Biochemist: A histidine on one of the target's helices marks this site, alongside a second helix bearing alanines, a valine and a leucine. The target is a DUF5069 domain-containing protein from Verrucomicrobiota, and the binder is a nanobody, numbered sequentially rather than by an antibody scheme.

Target sequence: MPSVPGLRSAREKVGRLVYFGRMLDKVRLHARGLLPPDFVTNLGYGVPRSLDGRCCTFLGVRYEALVARVLQGGSDEEILAWAHANGTPRSDADCELFNAFMSKRGWRDDGSETLRRRIVEFGLTGKPIDTYFDLFDYDEGRAS

Starting nanobody: EVQLVESGGGLVQAGGSLRLSCVASGIIIEDSLMAWYRQPPGNERDWVATIFDRTIYYADSVKGRFTVSRDNAKNTLYLQMNSLEPEDTATYYCWDFFHNIWGQGTLVTVSS

How do they meet?

Structural biologist: Every structure and every effect on binding here comes from computation, with no experiment behind it. The nanobody's CDR3 gathers W95, F97 and N100 around that histidine, target H30, while its F98 reaches target Y45. L33 in CDR1, framework W47, and T50, F52 and Y57 in CDR2 line the target helix running from Y63 to Q72.

Biochemist: That design is the reference until a candidate improves on it. What do F52Y and F98V do together?

Structural biologist: They are predicted to weaken binding. In the reference, F52 rests against target E64, and F98 against target Y45, Y63 and E64. One edit adds a hydroxyl and the other removes a ring, but the candidate cannot be placed reliably, and neither can be singled out.

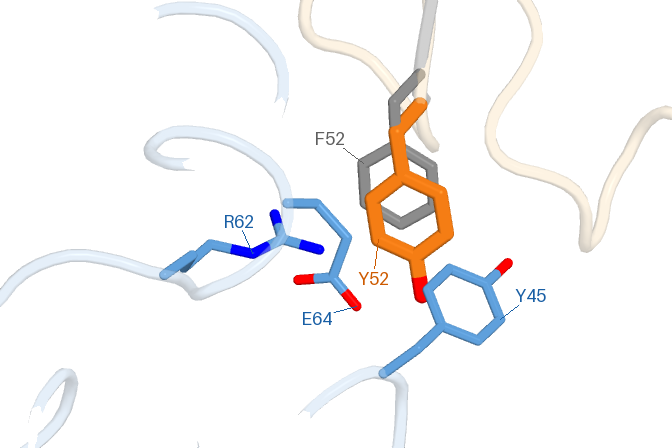
F52Y is shown with the old side chain in gray, the new in orange, and target Y45, R62 and E64 in blue. Here and below, any dashes link polar atoms that lie close in one sampled model; some don't hold up in repeat predictions, and the text doesn't count them.

Biochemist: What about L33I with F97L?

Structural biologist: Predicted affinity falls sharply. L33 normally touches target E64 and V67, while F97 nestles among target H30, L43, Y63 and V67 and hydrogen-bonds to H30 through its backbone. Leucine may fill that space less well than a ring, but the new binding mode is uncertain, and either edit could be responsible.

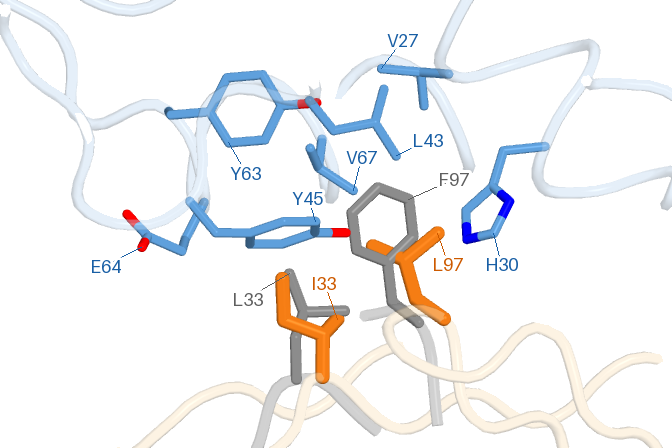
F97L and L33I are shown with target residues including H30, L43, Y63, E64 and V67.

Biochemist: And N100M, in CDR3?

Structural biologist: It is computed to be very unfavorable. N100 lies against target H30, and with methionine no dependable arrangement emerges. I infer that this spot suits a side chain with good hydrogen-bonding groups, which methionine lacks.

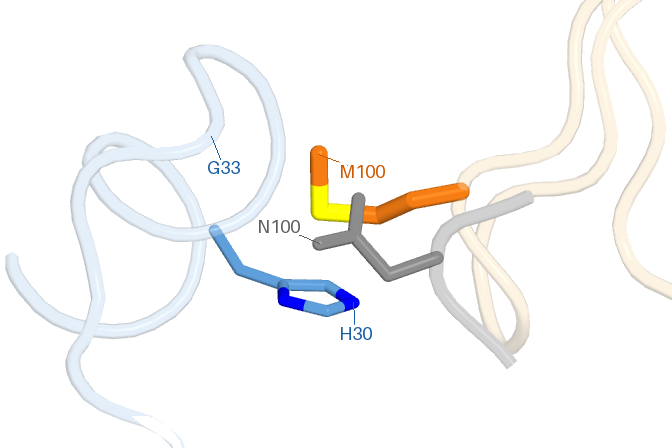
N100M is shown beside target H30 and G33.

Biochemist: How does F98Y fare?

Structural biologist: Predicted affinity is about unchanged, so the reference stays. Tyrosine keeps the contact with target Y45 but leaves Y63 and E64, while binder D53 gains a salt bridge to target R62. The gains and losses may cancel.

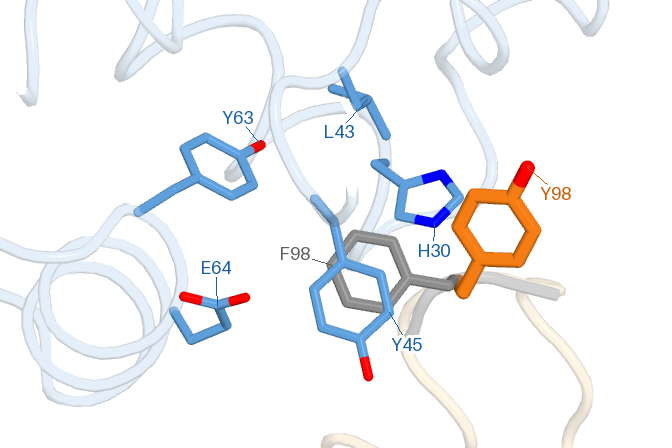
F98Y is shown with target H30, L43, Y45, Y63 and E64.

Biochemist: In CDR2, what does F52Q do?

Structural biologist: It is predicted to weaken binding greatly. The ring that lies against target E64 becomes a flexible, polar amide, and the complex is no longer modelled with confidence. A broad, flat side chain seems to matter here.

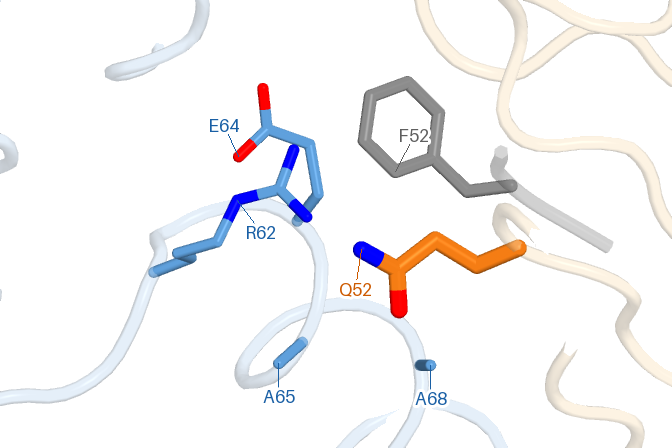
F52Q is shown near target R62, E64, A65 and A68.

Biochemist: And Y57T, in the same loop?

Structural biologist: Predicted affinity rises, and this candidate becomes the reference. Y57 leans on target A68, whereas threonine only grazes A68 and Q72. Lighter contact does not itself explain a gain, though the bulky ring may hinder the loop's fit against the helix.

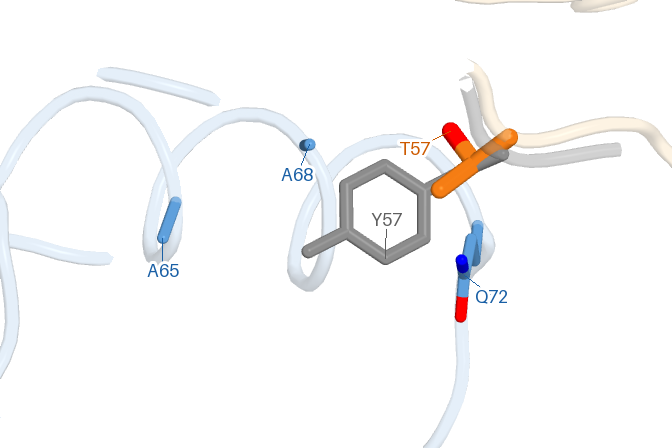
Y57T is shown with target A65, A68 and Q72.

Biochemist: With T57 in place, what does L33I do alone?

Structural biologist: It is computed to be strongly unfavorable. Both isomers touch target E64 and V67, so the contacts offer no explanation. Isoleucine branches closer to the backbone and may fit awkwardly. This edit could also account for the earlier loss alongside F97L, leaving the effect of F97L unknown.

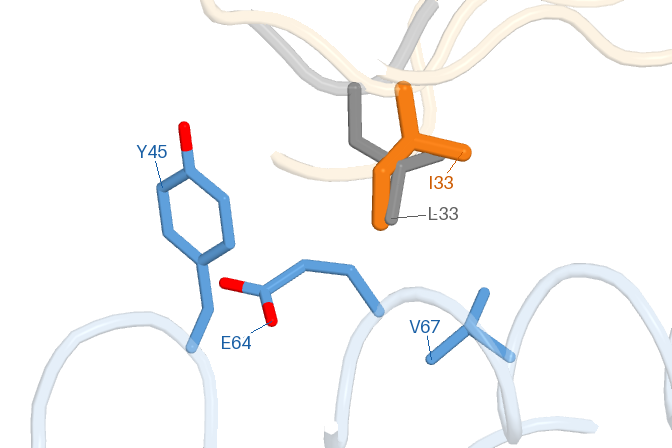
L33I is shown with target Y45, E64 and V67.

Biochemist: What happens with T50I?

Structural biologist: It is predicted to strengthen binding, and I50 joins T57 in the reference. Threonine touches target A68, while isoleucine reaches L71 too, so trading a hydroxyl for hydrocarbon plausibly suits this nonpolar patch. Elsewhere, binder F52 gains target A65, the F98 backbone hydrogen-bonds to target H30, and N100 bonds to that histidine's backbone. Binder W47, W95 and F97 lose contact with target L71, H30 and L43, respectively, suggesting that the whole interface resettles.

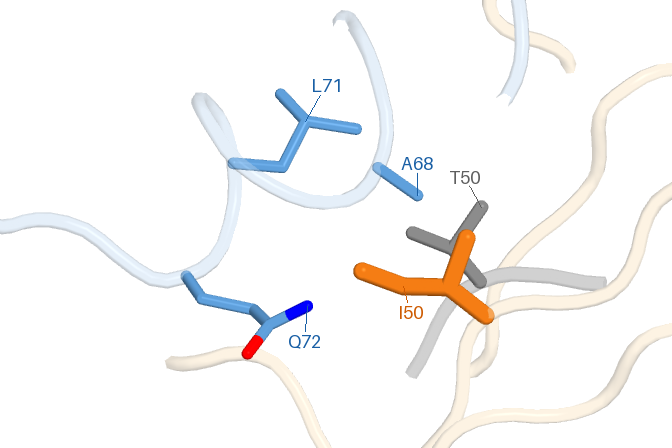
T50I is shown with target A68, L71 and Q72.

Biochemist: How about I50D together with F98S?

Structural biologist: Predicted affinity drops steeply. In the reference, I50 covers target A68 and L71, and the F98 ring meets target Y63. The candidate has no trustworthy placement. Burying a charge against nonpolar residues is usually costly, and serine offers little packing surface, but the two effects cannot be separated.

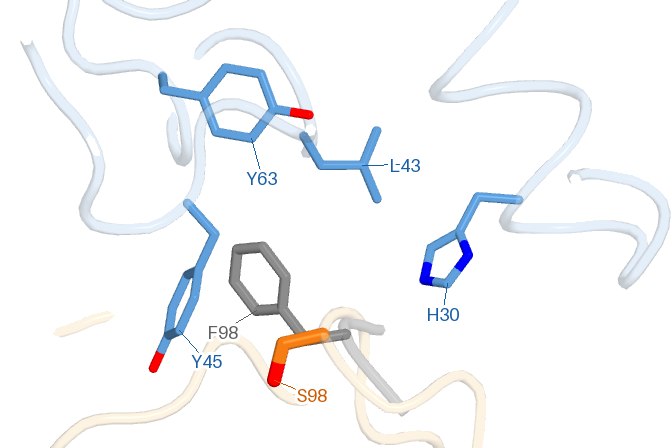
F98S is shown with target H30, L43, Y45 and Y63.

Biochemist: What does D53E do?

Structural biologist: It is computed to be unfavorable. Either acid forms the salt bridge with target R62, but with glutamate, binder F52 loses target A65. The extra methylene may preserve the charge pair at the price of nudging the neighboring ring.

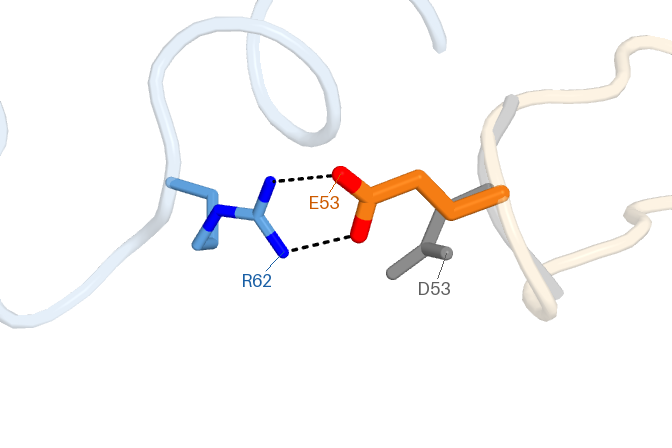
D53E is shown beside target R62.

Biochemist: And H99R, in CDR3?

Structural biologist: It is predicted to weaken binding substantially. H99 only brushes target H30, and arginine finds no lasting partner. The cost may be indirect: binder F98 loses its backbone hydrogen bond to target H30 and F52 loses target A65, although T57 and F98 gain contacts with target Q72 and E64, respectively.

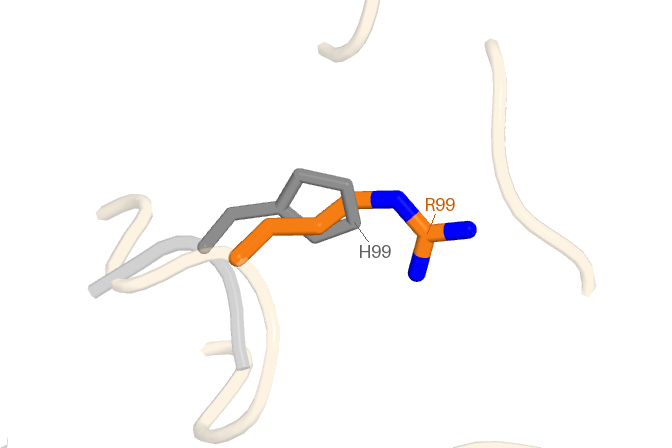
H99R is shown with no target residue close enough to be drawn.

Biochemist: What comes of pairing F98Y with N100H?

Structural biologist: The pair is computed to be favorable, and both edits enter the reference. Residue 98 keeps its backbone bond to target H30, while its ring exchanges target Y63 for Y45. Where N100 touches and bonds to H30 alone, H100 hydrogen-bonds to the target backbone at H30, A31 and G33 and lies against A31, R32 and G33. Binder F97 also regains target L43. Backbone groups at a helix end often have hydrogen-bonding capacity to spare, which may suit histidine. F98Y alone is neutral in the starting design, hinting at a role for H100, but no candidate isolates it.

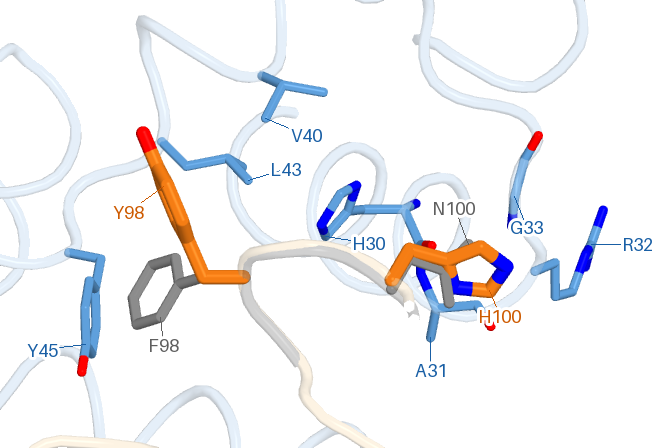
N100H and F98Y are shown with target residues including H30, A31, R32, G33 and Y45.

Biochemist: From there, what about Y98L with H99R?

Structural biologist: Predicted affinity holds roughly level, and the reference is retained. Leucine keeps the backbone bond to target H30 but gives up Y45, and binder F97 loses target L43. Arginine, like the histidine it replaces, just skims H30. The contacts don't explain why H99R is tolerated here, so its effect may depend on its neighbors.

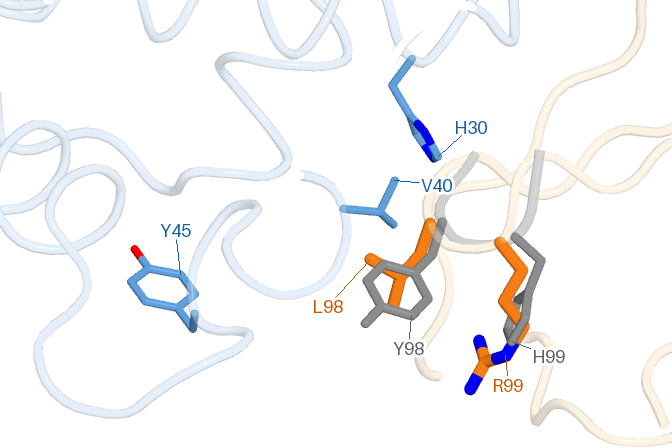
Y98L and H99R are shown with target H30, V40 and Y45.

Biochemist: And Y98E?

Structural biologist: Predicted affinity falls. Glutamate preserves both the backbone bond to target H30 and the contact with Y45, while binder F97 loses target L43. That same loss comes without a net penalty in the previous candidate, so I suspect the charge is poorly suited to this largely nonpolar neighborhood.

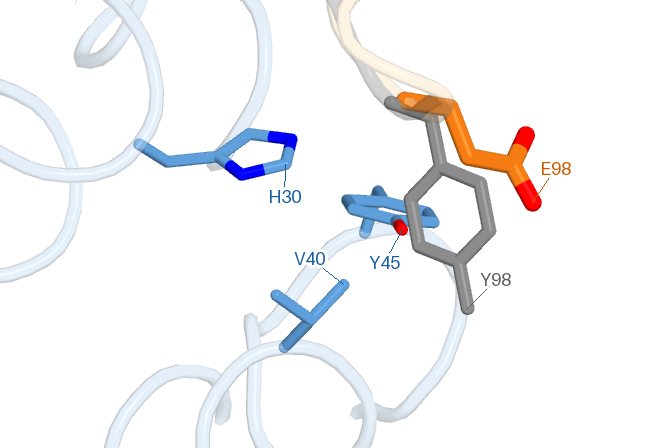
Y98E is shown with target H30, V40 and Y45.

Biochemist: In CDR1, how does L33R fare?

Structural biologist: It is computed to be highly unfavorable. Leucine sits against target E64 and V67. Arginine might seem a natural partner for the glutamate, yet no convincing complex results. The position probably needs compact nonpolar packing, which a long, charged side chain would disrupt.

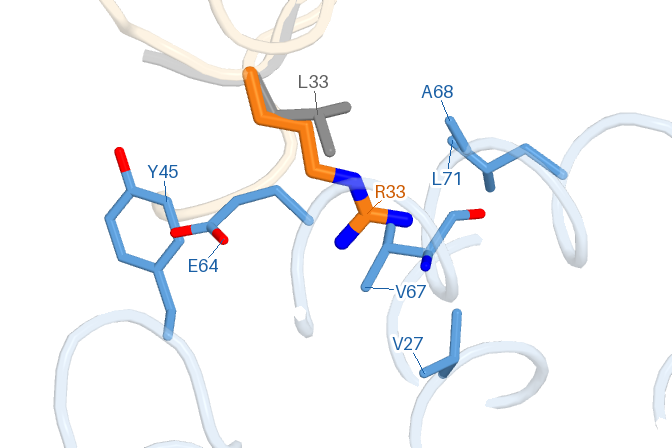
L33R, laid onto the earlier design's pose, is shown with target residues including E64, V67, A68 and L71.

Biochemist: What about S32P with F52Y?

Structural biologist: Together they are predicted to weaken binding. Binder S32 has no stable partner, whereas proline meets target Y45 and E64, and binder L33 gains target A68. Tyrosine at 52 keeps target E64, A65 and A68 but loses R62. Proline restricts the backbone and removes its amide hydrogen, which might offset the added contacts, but this pair alone cannot assign the cost.

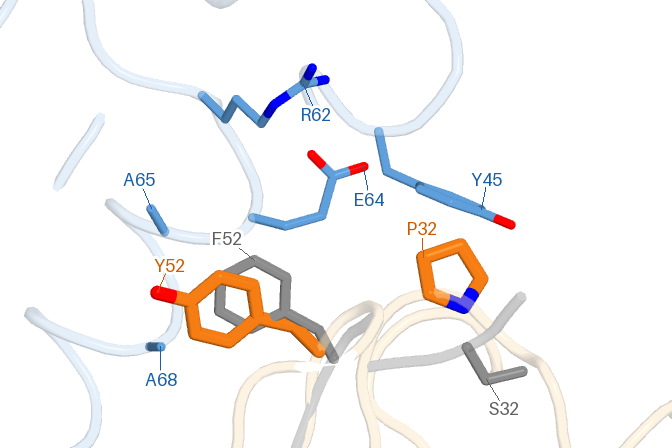
F52Y and S32P are shown with target Y45, R62, E64, A65 and A68.

Biochemist: And F52Y by itself?

Structural biologist: It is computed to be about neutral, so F52 stays. The ring again loses target R62 while keeping E64, A65 and A68. The hydroxyl thus appears tolerable, which points to S32P as the liability in the previous pair.

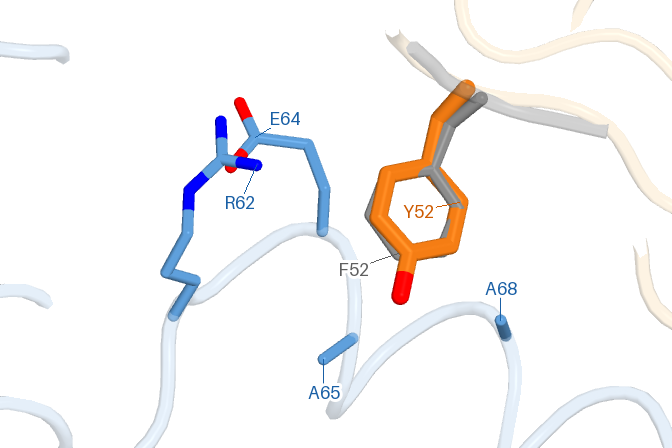
F52Y is shown with target R62, E64, A65 and A68.

Biochemist: Which design comes out best overall?

Structural biologist: The reference carrying T50I, Y57T, F98Y and N100H. Its predicted binding is far stronger than that of the start, and its interface is modelled with confidence.

Final nanobody: EVQLVESGGGLVQAGGSLRLSCVASGIIIEDSLMAWYRQPPGNERDWVAIIFDRTITYADSVKGRFTVSRDNAKNTLYLQMNSLEPEDTATYYCWDFYHHIWGQGTLVTVSS

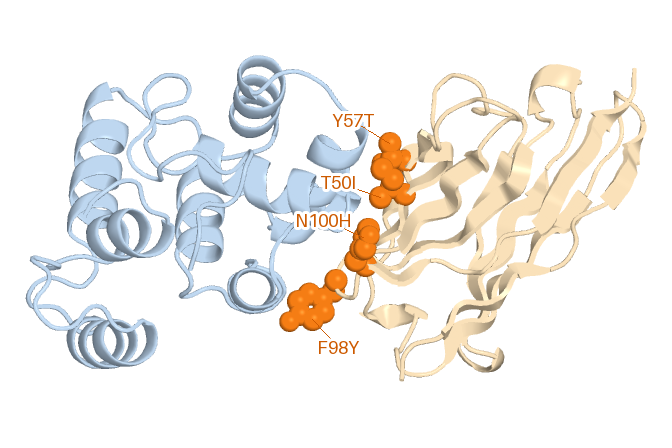
The whole final complex is shown with the target in pale blue, the binder in pale orange, and side chains that differ from the start as orange spheres.

Biochemist: So what does this target want from a binder?

Structural biologist: Along the target helix from Y63 to Q72, the predictions favor well-fitted nonpolar side chains: leucine at binder position 33 against target V67, isoleucine at 50 over target A68 and L71, and an aromatic ring at 52 across target E64, A65 and A68. They prefer threonine to tyrosine at 57, and aspartate to glutamate at 53 for the salt bridge with target R62.

Around target H30, the favored design combines packing from binder W95 and F97 with backbone hydrogen bonds from residues 97 and 98, although no candidate tests W95 or F97 alone. The predictions favor tyrosine at 98, beside target Y45, paired with histidine at 100 to engage the target backbone.

They argue against isoleucine or arginine at binder position 33, glutamine at 52, glutamate at 98, methionine at 100 and probably proline at 32. Aspartate at 50 is suspect, and arginine at 99 is risky depending on its neighbors. Throughout, predicted affinity seems to depend more on how well a side chain's shape and polarity suit its surroundings than on simply adding contacts.